Scientist: The target is peptidyl-tRNA hydrolase from Oppiella nova: MTKNLVQYIVVRGDLKWPTGALIGNACHASVAAIVKHMSTDPETQEYVSQLDSMTKVVLKADSADILQDVCHRLDQNSVKYYLWREQPEDIITCVATTPKPRDLLKPLLSHLKLFK

The starting nanobody, numbered sequentially, is: EVQLVESGGGLVQPGGSLRLSCAASGRTSSFQIMAWFRQAPGQEREFVAGINLITDRTLYADSVRGRFTNSRDNSKNTLYLQMNSLRAEDTAVYYCAADDQGSYAELQDPKQYAYWGQGTLVTVSS

Colleague: Every structure and outcome here is predicted, and none is measured.

Scientist: Which direction does the predicted affinity move with Q101S?

Colleague: Upward. In the binder's CDR3, Gln101 hydrogen-bonds to target Lys36 and the Tyr81 backbone, and rests against Lys36 and Tyr82. Serine keeps just the Lys36 bond and the Tyr82 packing, which suggests that a short polar side chain fits more easily. This variant becomes the incumbent.

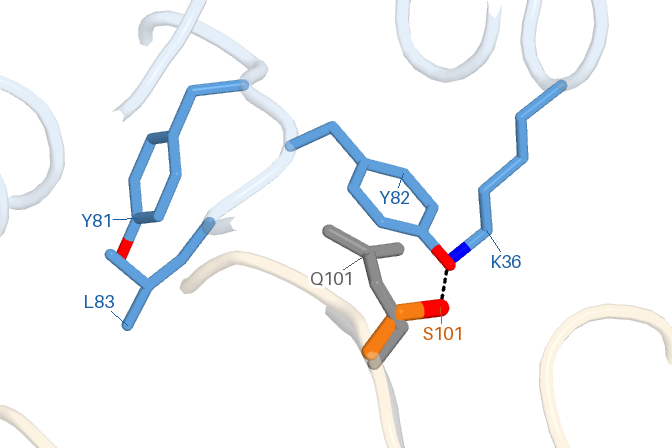
Q101S is shown with the old side chain gray, the new one orange, and target Lys36, Tyr81, Tyr82 and Leu83 blue. These views use one predicted model apiece and draw its polar contacts as dashes; some don't hold up in repeat predictions, and the text doesn't count them.

Scientist: Is N52V+R57S an upgrade?

Colleague: Yes, a predicted upgrade, and both CDR2 mutations carry forward. Binder Asn52 hydrogen-bonds to target Asp75 and Tyr81, and binder Arg57 to the Asp75 backbone. Valine and serine instead nestle against that helical aspartate. Binder Ile54 gains a backbone bond to target Gln68 and contact with Ile92, while binder Gln32 leaves target Leu83 and binder Thr55 stops packing against Asp75. The loop may settle better, though neither mutation can be credited alone.

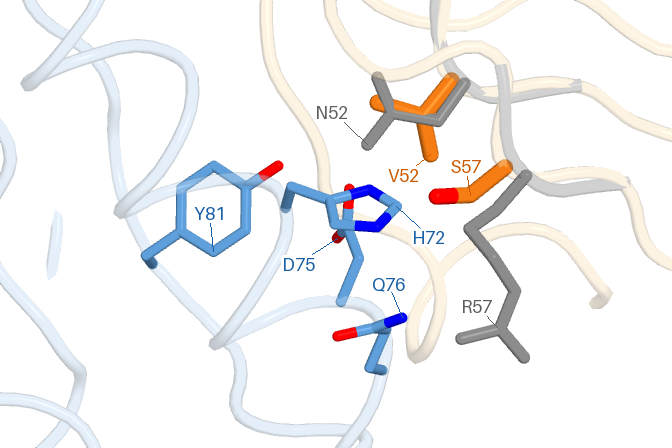
N52V+R57S is shown beside target His72, Asp75, Gln76 and Tyr81.

Scientist: Say what T55F+E106R does to the interaction.

Colleague: It loosens the predicted interaction greatly, leaving no reliable binding pose. In the incumbent, Thr55 lies against target Cys71 and His72 and hydrogen-bonds to Asp75. Binder Glu106 forms a salt bridge with target Lys36, bonds to His37 and touches Lys80. Phenylalanine may crowd the helix, and arginine may repel the lysines.

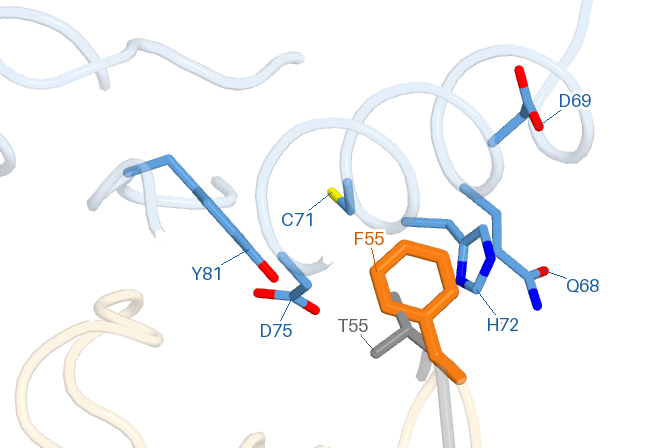
T55F is overlaid on the earlier design's pose, near target Cys71, His72 and Asp75.

Scientist: If T55Y+S101V+S103L+A105Q were made, would it lose grip?

Colleague: Yes, its grip is expected to loosen sharply. The side chains that bond to target Asp75 and Lys36 from binder positions 55 and 101 are replaced. Binder Ser103, against target Tyr81, and binder Ala105, against target Ser78 and Lys80, both grow. Crowding is plausible, but there is no trustworthy structure to check.

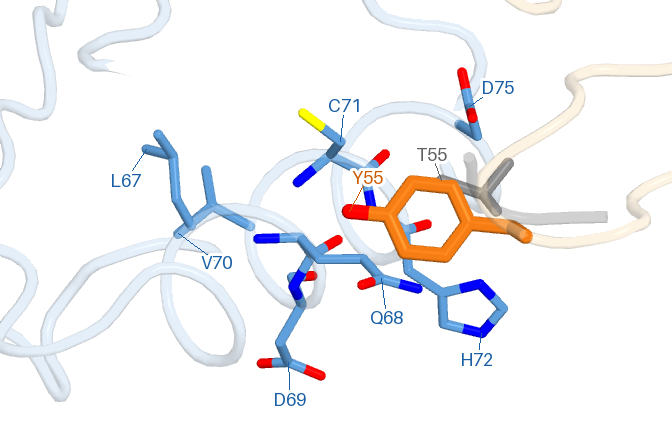
T55Y is superimposed on the earlier design's pose, beside target Gln68, Cys71, His72 and Asp75.

Scientist: Might V52A+I54T+T55I+Y104R bind more poorly?

Colleague: Yes, far poorer binding is expected, and its placement is uncertain. The incumbent's Ile54 packs against target Gln68, Leu83 and Ile92, a partly hydrophobic patch that threonine probably suits less well. Binder Val52, Thr55 and Tyr104 all meet target Asp75, so much of that residue's surroundings changes too.

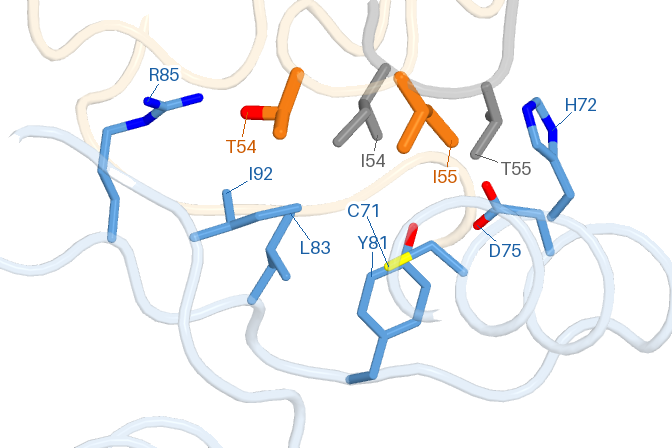
I54T+T55I is shown with target Cys71, His72, Asp75, Leu83 and Ile92.

Scientist: Which way does affinity move with S29T+T55S+S101L+E106G?

Colleague: Steeply downward in the prediction, with no dependable complex. Binder Ser29, in CDR1, only grazes target Arg85 and Asp90. Serine at binder position 55 keeps a hydroxyl but offers the helix less to pack against. Leucine and glycine cannot reproduce the polar links from binder Ser101 and Glu106 to target Lys36, a plausible cost that this variant doesn't isolate.

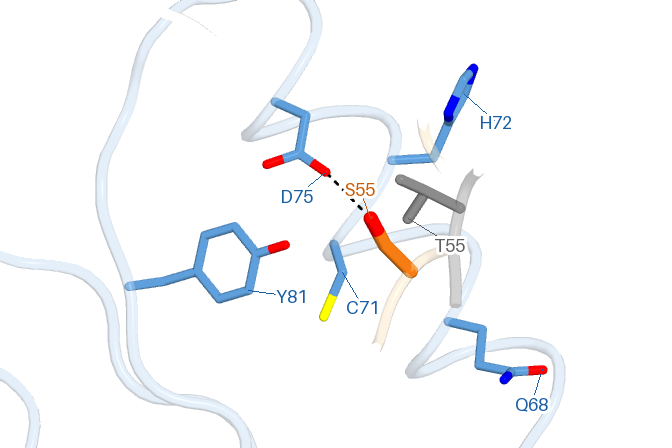
T55S is shown among target Gln68, Cys71, His72, Asp75 and Tyr81.

Scientist: Is F31I+D56G+D100E+P110I an upgrade?

Colleague: Yes, a computed upgrade, and it becomes the incumbent. None of these positions touches the target steadily, before or after, so their own contacts don't explain it. Elsewhere, binder Ser29 gains a backbone bond to target Arg85, binder Gln32 returns to target Leu83, and binder Ser57 bonds to target Asp75. Binder Asp99 loses a salt bridge to target Lys36. The mutations may act indirectly, by reshaping the loops.

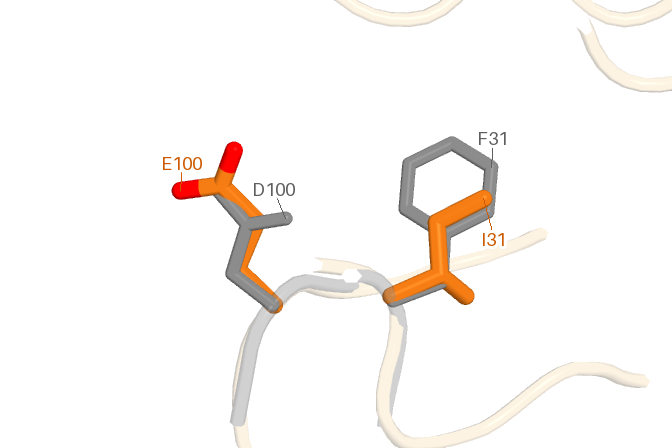
F31I+D100E is shown with no target residue close enough to draw.

Scientist: What does S29H+Q32I do to the interaction?

Colleague: It loosens the modelled interaction a great deal. Binder His29 still hydrogen-bonds to target Asp90 and now packs there too, but loses the backbone bond to target Arg85. Binder Gln32 lies against target Leu83 and bonds to its backbone, whereas isoleucine hardly reaches it. This strand seems to favor polar partners, even at a leucine, since its backbone is polar.

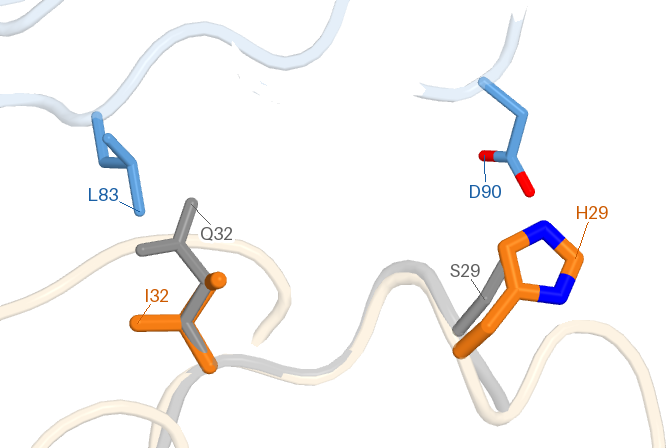
S29H+Q32I is shown next to target Leu83 and Asp90.

Scientist: Would S57T+S103D lose grip on the target?

Colleague: Yes, its predicted grip loosens severely, and no clear pose emerges. Threonine retains the hydroxyl that binder Ser57 offers target Asp75, but its extra methyl may not fit. Aspartate at binder position 103 would put a charge against target Tyr81, where burial could be costly. Either or both could be responsible.

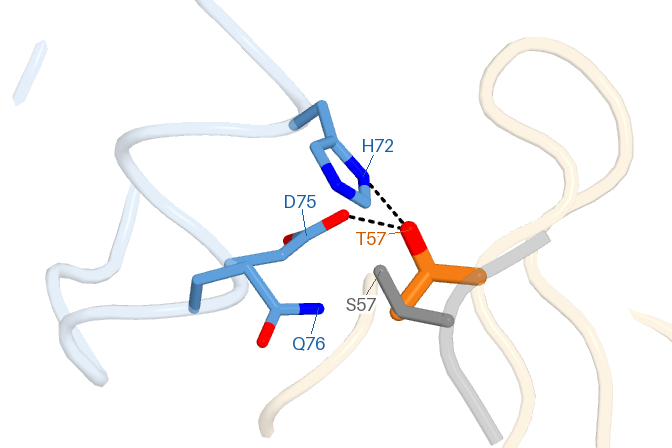
S57T is shown near target His72, Asp75 and Gln76.

Scientist: Might T55V+Y104V be expected to bind more poorly?

Colleague: Yes, poorer binding is expected, though the drop is less severe. Valine resembles threonine in shape, so binder Val55 still sits against target Cys71 and His72, but it has no hydroxyl for Asp75. Binder Val104 keeps both the backbone bond and the packing with Asp75. Binder Ile54 loses its bond to target Gln68 and its contact with Leu83. The missing threonine hydroxyl is the likelier cause, but that is an inference.

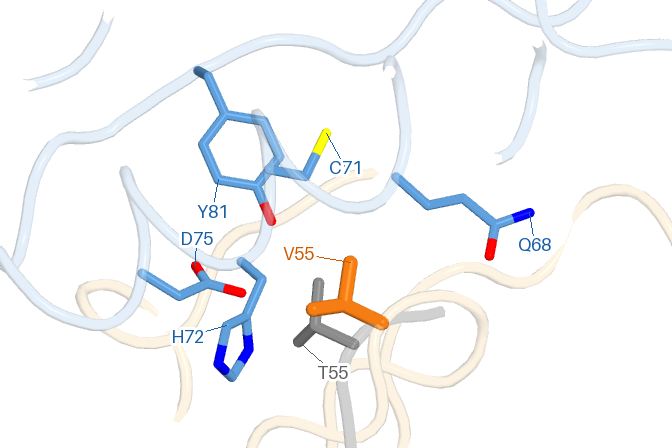
T55V is shown with target Gln68, Cys71, His72, Asp75 and Tyr81.

Scientist: Where does affinity go with V52P+S57N+Y104F+A105M?

Colleague: Far downward, as computed, with no convincing arrangement on the target. Binder positions 52, 57 and 104 all border target Asp75. Phenylalanine could keep the backbone bond, but proline may distort CDR2, and asparagine needs more room than serine. Methionine may also be too long for the spot beside target Ser78 and Lys80.

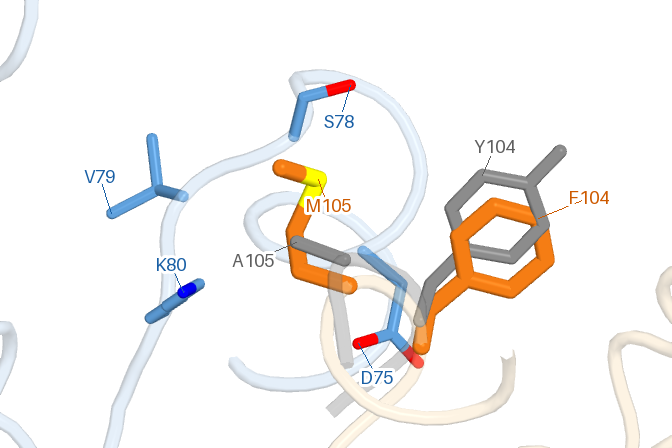
Y104F+A105M is shown alongside target Asp75, Ser78, Val79 and Lys80.

Scientist: Is V52E an upgrade?

Colleague: No, a large predicted downgrade. This mutation alone leaves the binder without a credible pose. Binder Val52 presses against target Asp75, so glutamate would bring like charges together, and repulsion or extra length probably explains the loss.

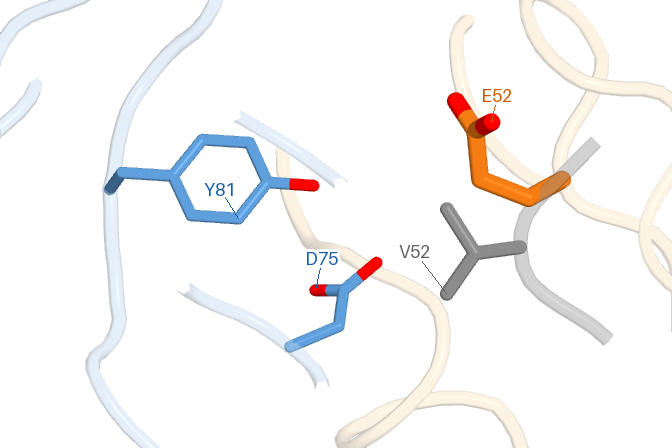
V52E is shown beside target Asp75 and Tyr81.

Scientist: Say what Q32V+V52R+Y104R+E106H does to the interaction.

Colleague: It is predicted to loosen it drastically, and the geometry is unresolved. Arginines near target Asp75 look complementary in charge, but one replaces a compact valine and may lack room. Binder position 32 also gives up the amide that bonds to target Leu83, and binder position 106 the charge that pairs with target Lys36. These effects can't be separated.

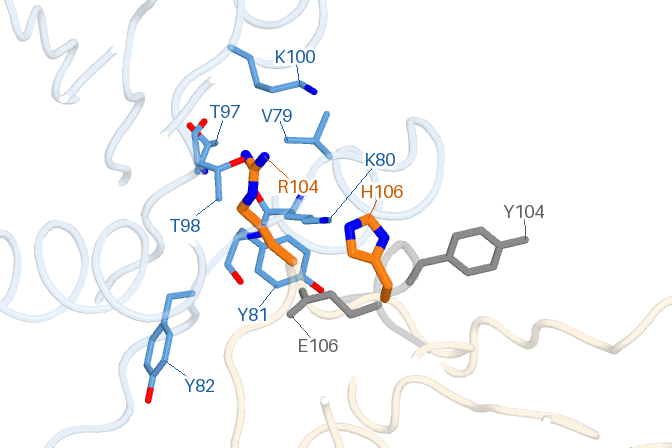
Y104R+E106H is laid onto the earlier design's pose, near target Val79, Lys80, Tyr81 and Tyr82.

Scientist: If S57D+S101R were made, would it lose grip?

Colleague: Yes, a much looser grip is predicted. The incumbent's Ser57 bonds to target Asp75, and its Ser101 to target Lys36. The mutations would set acid beside acid and base beside base. Repulsion is a reasonable guess, though the modelled complex is too uncertain to show it.

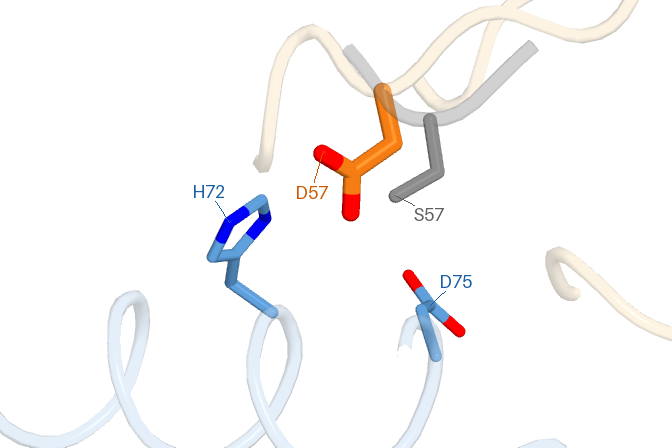
S57D is shown with target His72 and Asp75.

Scientist: Might S101V by itself bind more poorly?

Colleague: Yes, much poorer binding is expected. Binder Val101 packs against target Lys36 and Tyr82 but loses the hydrogen bond to the lysine. Both glutamine and serine make that bond, so the position appears to need a hydrogen-bond acceptor, with small size alone being insufficient.

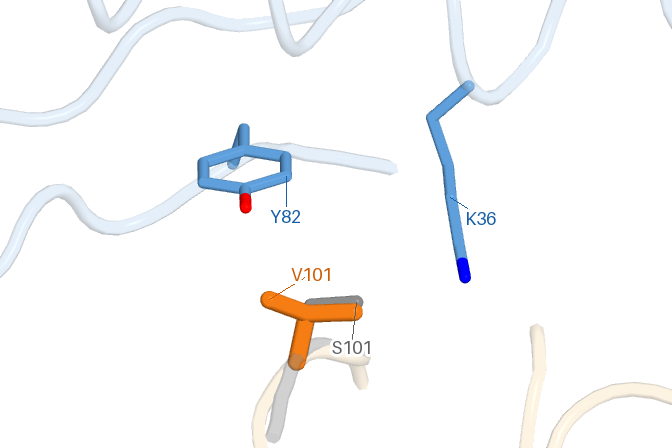
S101V is shown next to target Lys36 and Tyr82.

Scientist: Which design is best overall?

Colleague: The incumbent, carrying F31I+N52V+D56G+R57S+D100E+Q101S+P110I. It is predicted to bind far better than the start, and its interface is modelled with confidence. Its sequence is: EVQLVESGGGLVQPGGSLRLSCAASGRTSSIQIMAWFRQAPGQEREFVAGIVLITGSTLYADSVRGRFTNSRDNSKNTLYLQMNSLRAEDTAVYYCAADESGSYAELQDIKQYAYWGQGTLVTVSS

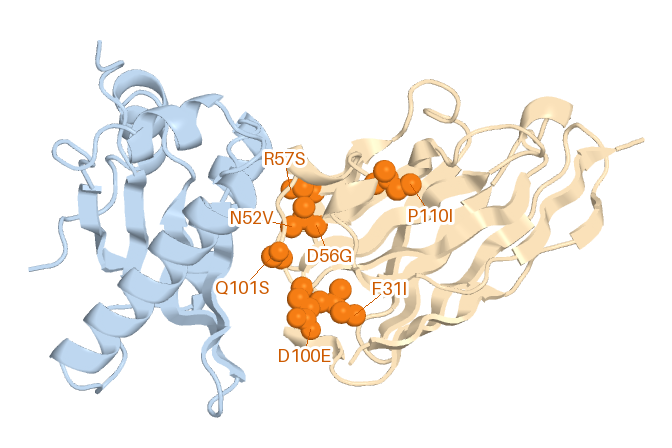
The whole final complex is shown with the target pale blue, the binder pale orange, and side chains that differ from the start as orange spheres.

Scientist: What does this target want from a binder?

Colleague: The predictions favor compact, uncharged side chains around target Asp75: binder Val52 for packing and the hydroxyls of Thr55 and Ser57 for hydrogen bonds, joined by the backbone of binder residue 104. At target Lys36, they favor a small polar residue at binder position 101 and an acid at 106, supported by binder Gln112.

Along the target's strands, the favored design places its polar Ser29 and Gln32 at target Arg85 and Leu83, and its hydrophobic Ile54 against target Leu83 and Ile92. Binder Ser103 and Ala105 stay small, although the evidence for all of these comes from combined mutations.

The clearest things to avoid are an acid at binder position 52 and a nonpolar replacement at 101. Less directly, the predictions also disfavor bulk or a lost hydroxyl at 55, and removing the negative charge at 106.